Engineer: The target is the bacterial endolytic peptidoglycan transglycosylase RlpA: MHGRPGRRSGPKDRDNRAGSASYYANRFQGRKTASGRPYHKDAMTAAHRTLPLGTWVRVTSVRNNRSVVVQINDRGPYYGGRIIDLSRAAATELDMLHSGTARVRLEVLPEPQETGPAPDRSDLIVAFN

The starting design is a 94-residue minibinder: SLVERLMEIWREQLAGVGVAPEEEEEFRRILEAAVSGEIDYEEFYRRMFALYFRLVEKYPSPANEDKINDAYNEIHQIMLAEFDRQEREAAAAQ

Predicted starting complex, target first:
Amino acid sequence: MHGRPGRRSGPKDRDNRAGSASYYANRFQGRKTASGRPYHKDAMTAAHRTLPLGTWVRVTSVRNNRSVVVQINDRGPYYGGRIIDLSRAAATELDMLHSGTARVRLEVLPEPQETGPAPDRSDLIVAFN
Amino acid sequence: SLVERLMEIWREQLAGVGVAPEEEEEFRRILEAAVSGEIDYEEFYRRMFALYFRLVEKYPSPANEDKINDAYNEIHQIMLAEFDRQEREAAAAQ
């Protein structure tokens, strides 16, 4: 099923823009990511199914308009319609630890970017095309 | 064993969902096939997703889906590390 010709317009394309986010469970602390480096709960990193490792992404919560900049260093999530799994620190900055999940928008950024809370971008333009 | 540890995660995470014993057994067989090297990552993922889809249809509350999603994603990540270990072992044997 995956990798069939003509299926590029599926969830993968929309997964780069908007969808549900979650965050790593505490037991993953120190486990190796797809980048080869360990997951650290305090680093501003995330997992994404298809974005190249090392990609910088601004993640903005739809609920509260808070943003963080993270670097993709891992693969997944693979189940549940989630488009990104955040480090605990990134999820904390989006105020989503209590809910466990959040609706988010993703903006792929040029390199390099500072990690951590992004400036308030209430005038952020959502690319809907 | 790895399979026993993964089934512990499954049972703990899905305790309130009421997953049938047959579905739990099917999940265990997928893990056993993967850990033994009988199936590769692509086949593992295909079987995992097929069962996942049936579970979320059969147990469709948001709370159940969250538990199923969390268990599946955690176990999948652990199995990625296991497949990496298997690949390193195969490469070292050449």

What is the site like?

Analyst: Target loops supply Y24, A25, D74, R75, P77, Y78, Y79, G80 and R82. R27 and F28 are helical, while R31, K32, A47 and D85 lie in strands. All structures and shifts in binding here are computed, not measured.

Engineer: The first trial is Y45→L, in binder helix 3. The starting design has no reliable placement, so Y45 has no known partner. Does predicted binding drop?

Analyst: No, it climbs, and this becomes the running best. L45 makes no lasting contact with the target, so the contacts leave the gain unexplained.

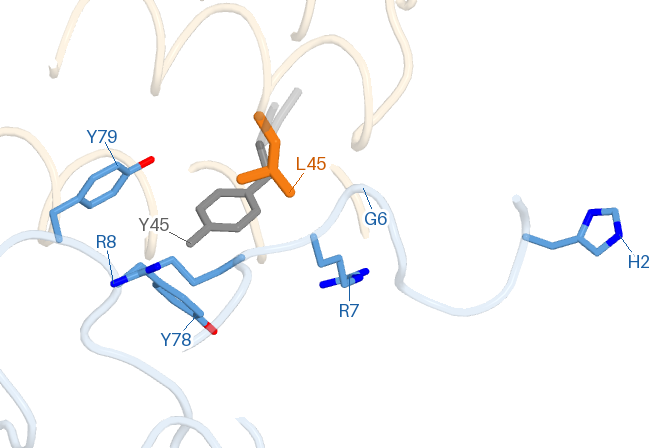
Y45→L with target Y78 and Y79, showing the old side chain in gray, the new in orange and target residues in blue. Throughout, dashed lines are the polar contacts of just the one model drawn; a bond that most other predictions lack is treated as absent in the text.

Engineer: Does F49→R + Y72→F + Q77→K improve predicted binding? F49 in helix 3 and Y72 in helix 4 rest against target Y79. Q77, also in helix 4, touches target F28 and hydrogen-bonds to target D74 and the R75 backbone.

Analyst: No, it stays about the same, and the running best stands. F72 still meets target Y79, but R49 only grazes it. K77 lies against target Y24 and F28 and forms a salt bridge with D85. Gains and losses may cancel.

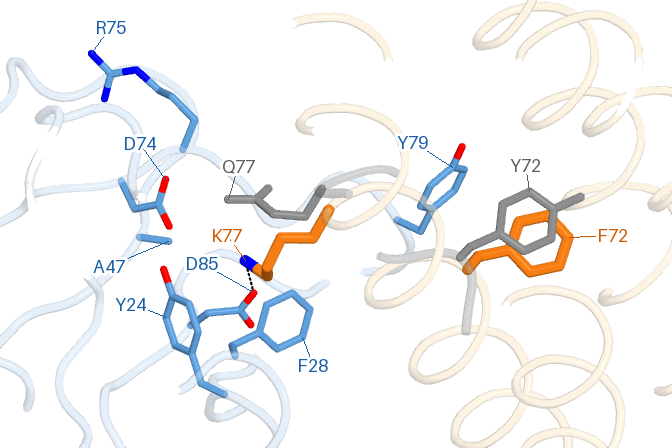
Q77→K and Y72→F with target Y24, F28, Y79 and D85.

Engineer: In what direction, if any, would Q77→K alone move binding, replacing that same hydrogen-bonding glutamine?

Analyst: Sharply downward, by prediction, with no reliable placement left. Since the previous trial tolerates lysine, its effect seems to depend on the surrounding residues.

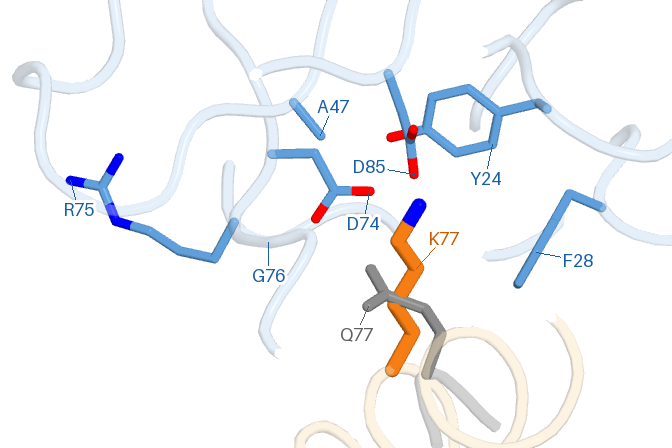
Q77→K with target F28, D74, R75 and D85.

Engineer: Take Y41→K + D70→E + L80→M. Y41 in helix 3 has no regular partner. In helix 4, D70 forms a salt bridge with target R82, and L80 touches target Y78. Does this raise, lower or preserve predicted binding?

Analyst: It lowers it greatly, and the binder's position becomes uncertain. Longer side chains at 70 and 80 may fit poorly, but no single change can be blamed.

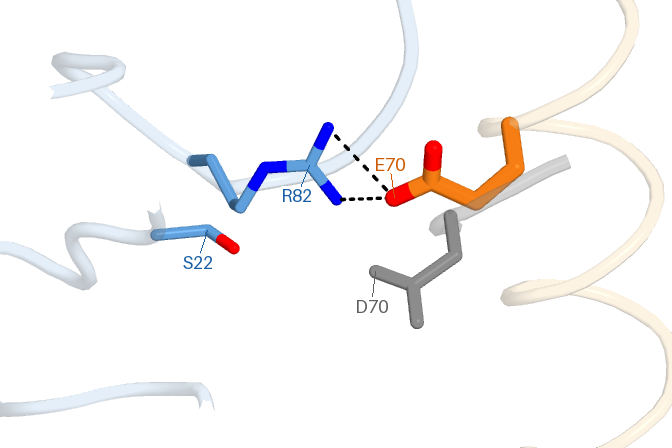
D70→E with target S22 and R82.

Engineer: Would Y52→F + H76→M + Q77→R be a step backward? Y52 in helix 3 touches target Y79 and hydrogen-bonds to the G80 backbone. H76 in helix 4 touches target Y78 and Y79, hydrogen-bonding to the latter. Q77 still meets target F28, D74 and R75.

Analyst: Yes, predicted binding worsens greatly, with no dependable pose. Removing the hydroxyl at 52 and the imidazole at 76 plausibly costs hydrogen bonds, though the bulky arginine could also contribute.

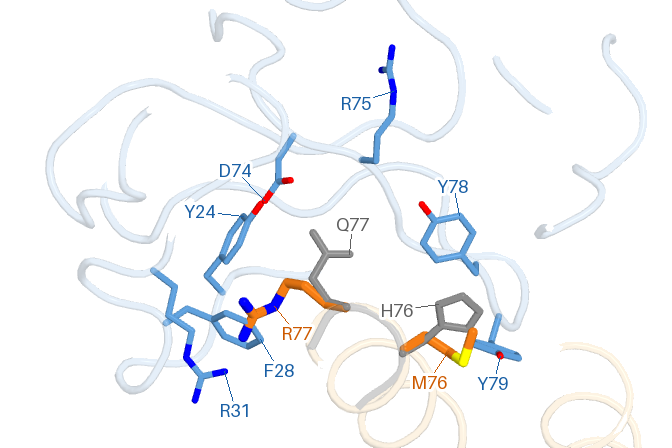
Q77→R and H76→M, overlaid on the earlier pose, with target F28, D74, Y78 and Y79.

Engineer: What would you expect from D66→E + E74→Q, both in helix 4? D66 holds target R82 through a salt bridge and a backbone hydrogen bond. E74 touches target R27 and F28, forming a salt bridge with R27.

Analyst: Probably much weaker binding, and the model cannot place it reliably. Glutamine lacks the charge that complements target R27, and glutamate may overreach at R82.

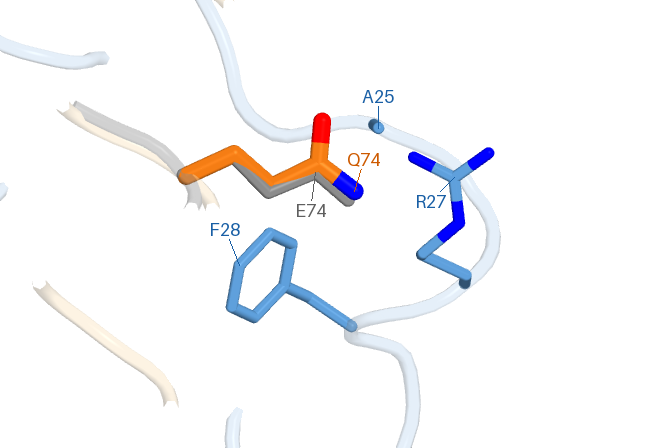
E74→Q, overlaid on the earlier pose, with target R27 and F28.

Engineer: Judge D66→R + N69→Q, where D66 pairs with target R82 and N69, in helix 4, leans against it. Does predicted binding drop?

Analyst: Yes, steeply, again without a settled pose. Arginine at 66 would face another positive charge, a likely penalty, though the longer Q69 may share responsibility.

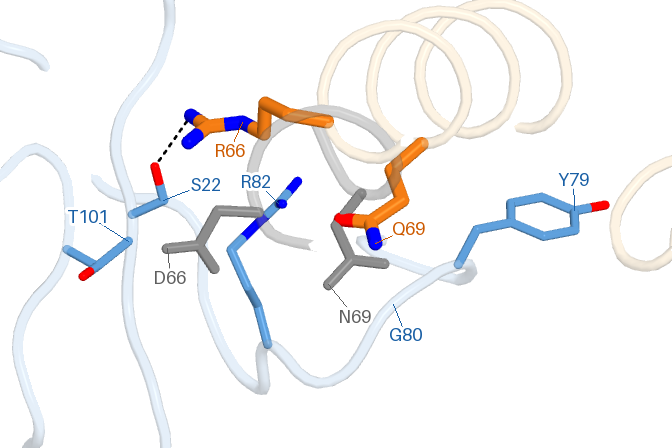
N69→Q and D66→R with target Y79, G80 and R82.

Engineer: Does I78→D help predicted binding? This helix 4 isoleucine sits against target F28 and R31.

Analyst: No, it is predicted to bind worse, and its placement is uncertain. Even with target R31 nearby, a small charged group probably cannot replace hydrophobic contact with F28.

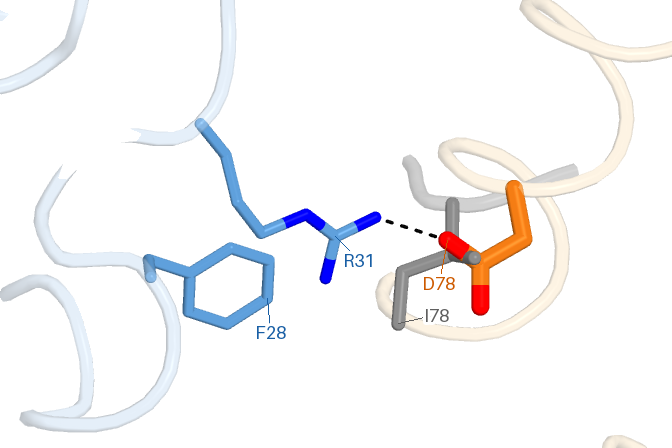
I78→D with target F28 and R31.

Engineer: Which way would R5→E + N69→A + Q77→K move binding? R5, in helix 1, has no regular partner. N69 touches target R82, and Q77 meets target F28, D74 and R75.

Analyst: Strongly upward in the prediction, making this the running best. The pose shifts. E5 forms a salt bridge with target R31, and A69 skims target Y79, G80 and R82. K77 touches target Y24 and F28, hydrogen-bonds to the R75 backbone and pairs with D85. Since lysine alone does badly, the new acid or the smaller residue at 69 may let it settle.

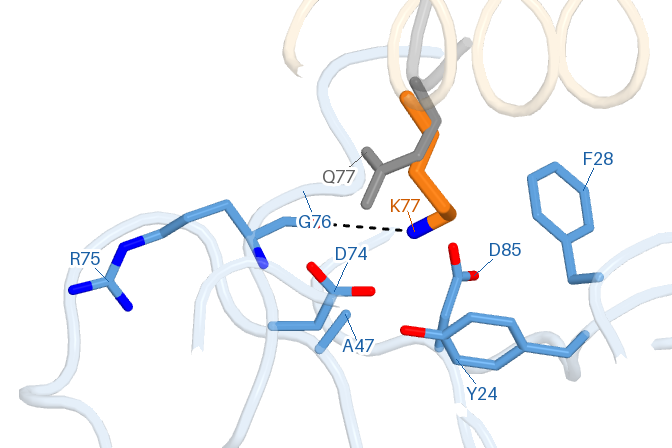
Q77→K with target Y24, F28, R75 and D85.

Engineer: Does A69→N + K77→Q, undoing those two residues while keeping E5, raise, lower or preserve predicted binding?

Analyst: It lowers it greatly. N69 makes only glancing contact. Q77 regains its hydrogen bond to target D74 but lacks the Y24 contact and D85 salt bridge, and binder D66 loses its backbone hydrogen bond to target R82. E5 alone therefore seems insufficient for the earlier gain.

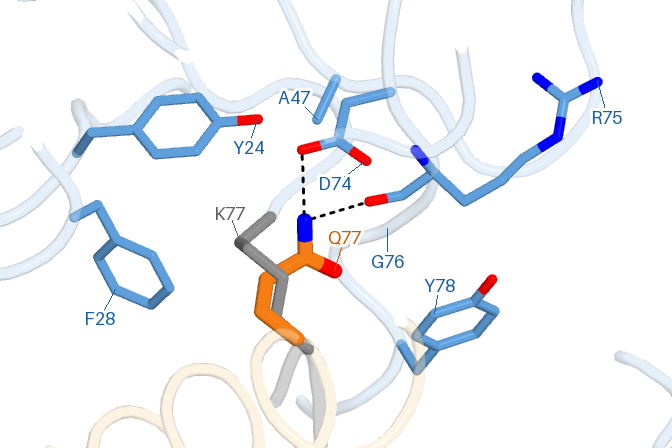
K77→Q with target Y24, F28, D74 and R75.

Engineer: Would E74→D + A81→V be a step backward? E74 pairs with target R27 and touches F28, while A81 in helix 4 has no consistent contact.

Analyst: No, a predicted step forward, and the new running best. D74 keeps both contacts, V81 reaches target K32, and binder A69 now sits against target Y79. Retaining the charge while adding hydrophobic surface may explain it, but neither change is isolated.

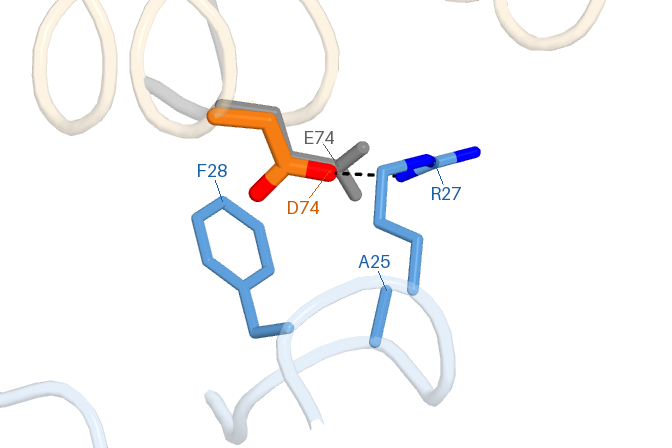
E74→D with target R27 and F28.

Engineer: What would you expect from E5→Q + Y41→F? E5 pairs with target R31, and Y41 now brushes target Y78.

Analyst: Probably weaker binding. Neither new residue keeps a lasting contact. The lost salt bridge is the likelier cause, although the missing hydroxyl may matter too.

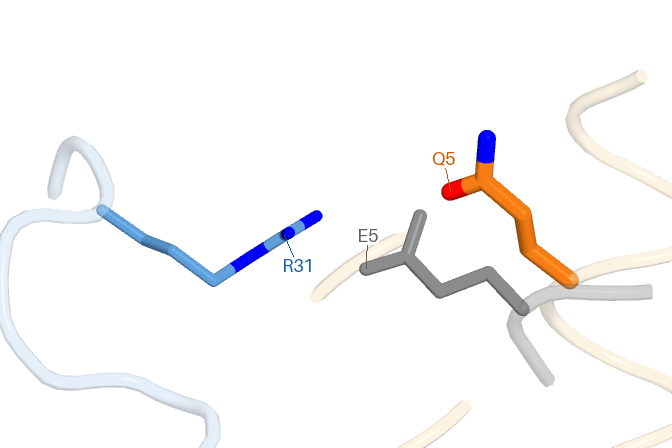
E5→Q with target R31.

Engineer: Judge L80→V, at the leucine against target Y78. Does predicted binding drop?

Analyst: No, it holds about steady, and the running best stays. V80 touches target R75 and Y78, and binder V81 adds target T33. A smaller hydrophobic residue apparently suffices.

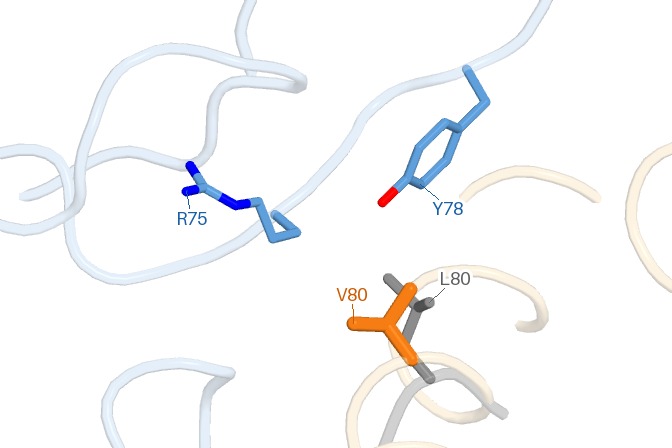
L80→V with target R75 and Y78.

Engineer: Does Y41→K + A69→T + N73→S improve predicted binding? Y41 brushes target Y78, and A69 meets target Y79. N73, in helix 4, touches target P77 and Y79 and hydrogen-bonds to the Y78 and Y79 backbone.

Analyst: No, it is predicted to bind far worse. K41 has no lasting partner, T69 presses on target Y79 and R82, and S73 only grazes the loop. Binder D66 loses both links to target R82. Serine is probably too short for the backbone hydrogen bonds, and threonine may crowd R82.

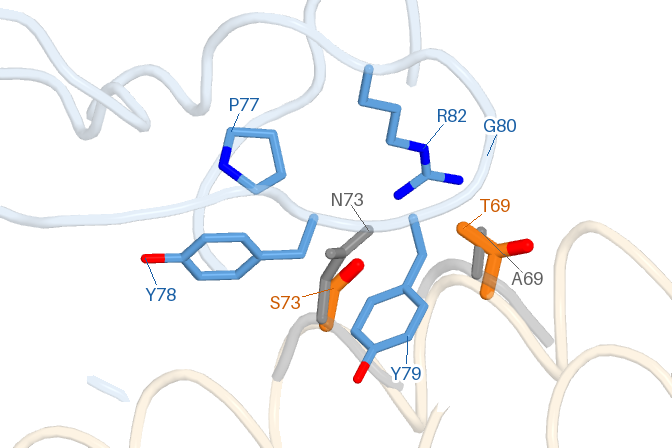
N73→S and A69→T with target P77, Y78, Y79 and R82.

Engineer: In what direction would Q13→E move binding? Q13, in helix 1, lightly touches target R27.

Analyst: In neither; predicted binding stays roughly put, so the change is not kept. E13 forms a salt bridge with target R27, but binder E12 and D74 already pair with it, so another acid may add little.

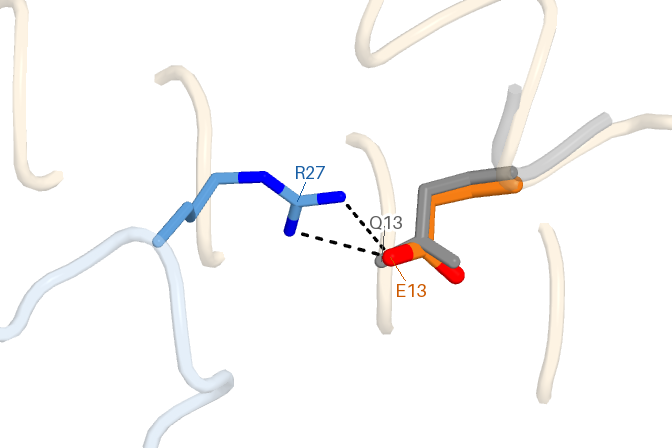
Q13→E with target R27.

Engineer: Does F49→Q + L80→A raise, lower or preserve predicted binding? F49 lies against target Y78 and Y79, and L80 against Y78.

Analyst: It lowers it. Q49 just skims target Y79, and A80 has no lasting contact. Binder V81 gains target T33, but D66 loses its backbone hydrogen bond to target R82. Reduced hydrophobic cover for the tyrosines is a likely cause.

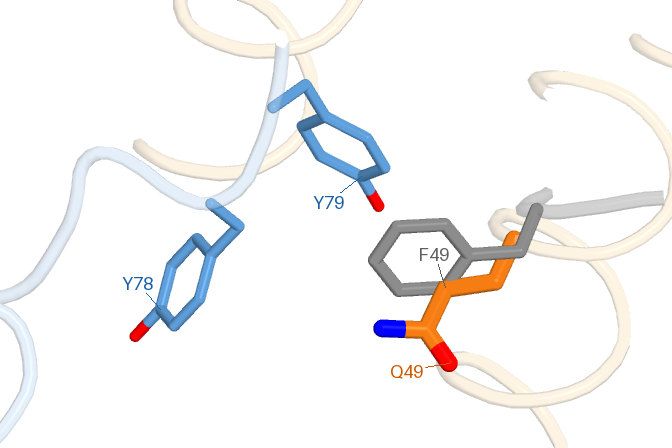
F49→Q with target Y78 and Y79.

Engineer: Which design is best overall?

Analyst: The one carrying R5→E + Y45→L + N69→A + E74→D + Q77→K + A81→V, with a confidently modelled interface and far better predicted binding than the start: SLVEELMEIWREQLAGVGVAPEEEEEFRRILEAAVSGEIDYEEFLRRMFALYFRLVEKYPSPANEDKIADAYNDIHKIMLVEFDRQEREAAAAQ

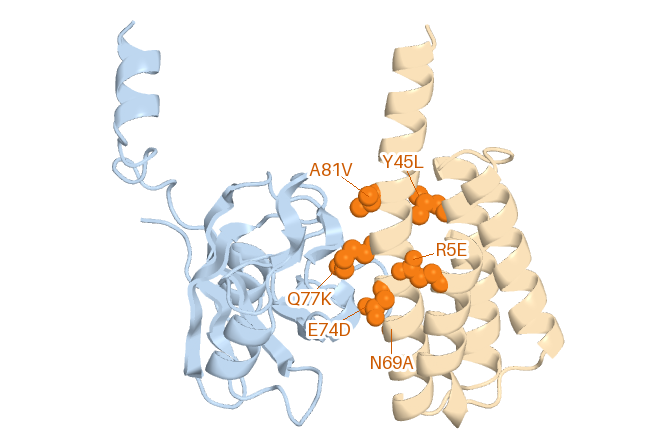
The final complex, with the target pale blue, the binder pale orange and side chains differing from the start as orange spheres.

Engineer: What does this target want from a binder?

Analyst: The predictions favor enclosing target Y78 and Y79 with binder M48, F49, Y52, Y72, H76 and leucine or valine at 80, while Y52, N73 and H76 hydrogen-bond to that loop. They favor hydrophobic I78 against target F28, and acids facing the target's arginines: E5 for R31, E12 and D74 for R27, and D66 and D70 for R82. Binder K77 suits target D85 in the right context, best seen alongside E5 and a small A69.

They disfavor an acid at 78 and, on evidence from combined changes, removing the paired acids, lengthening D66 or D70, enlarging A69, shortening N73 or stripping hydrophobic cover from the tyrosines. An extra salt bridge to an already paired arginine brings no clear predicted benefit.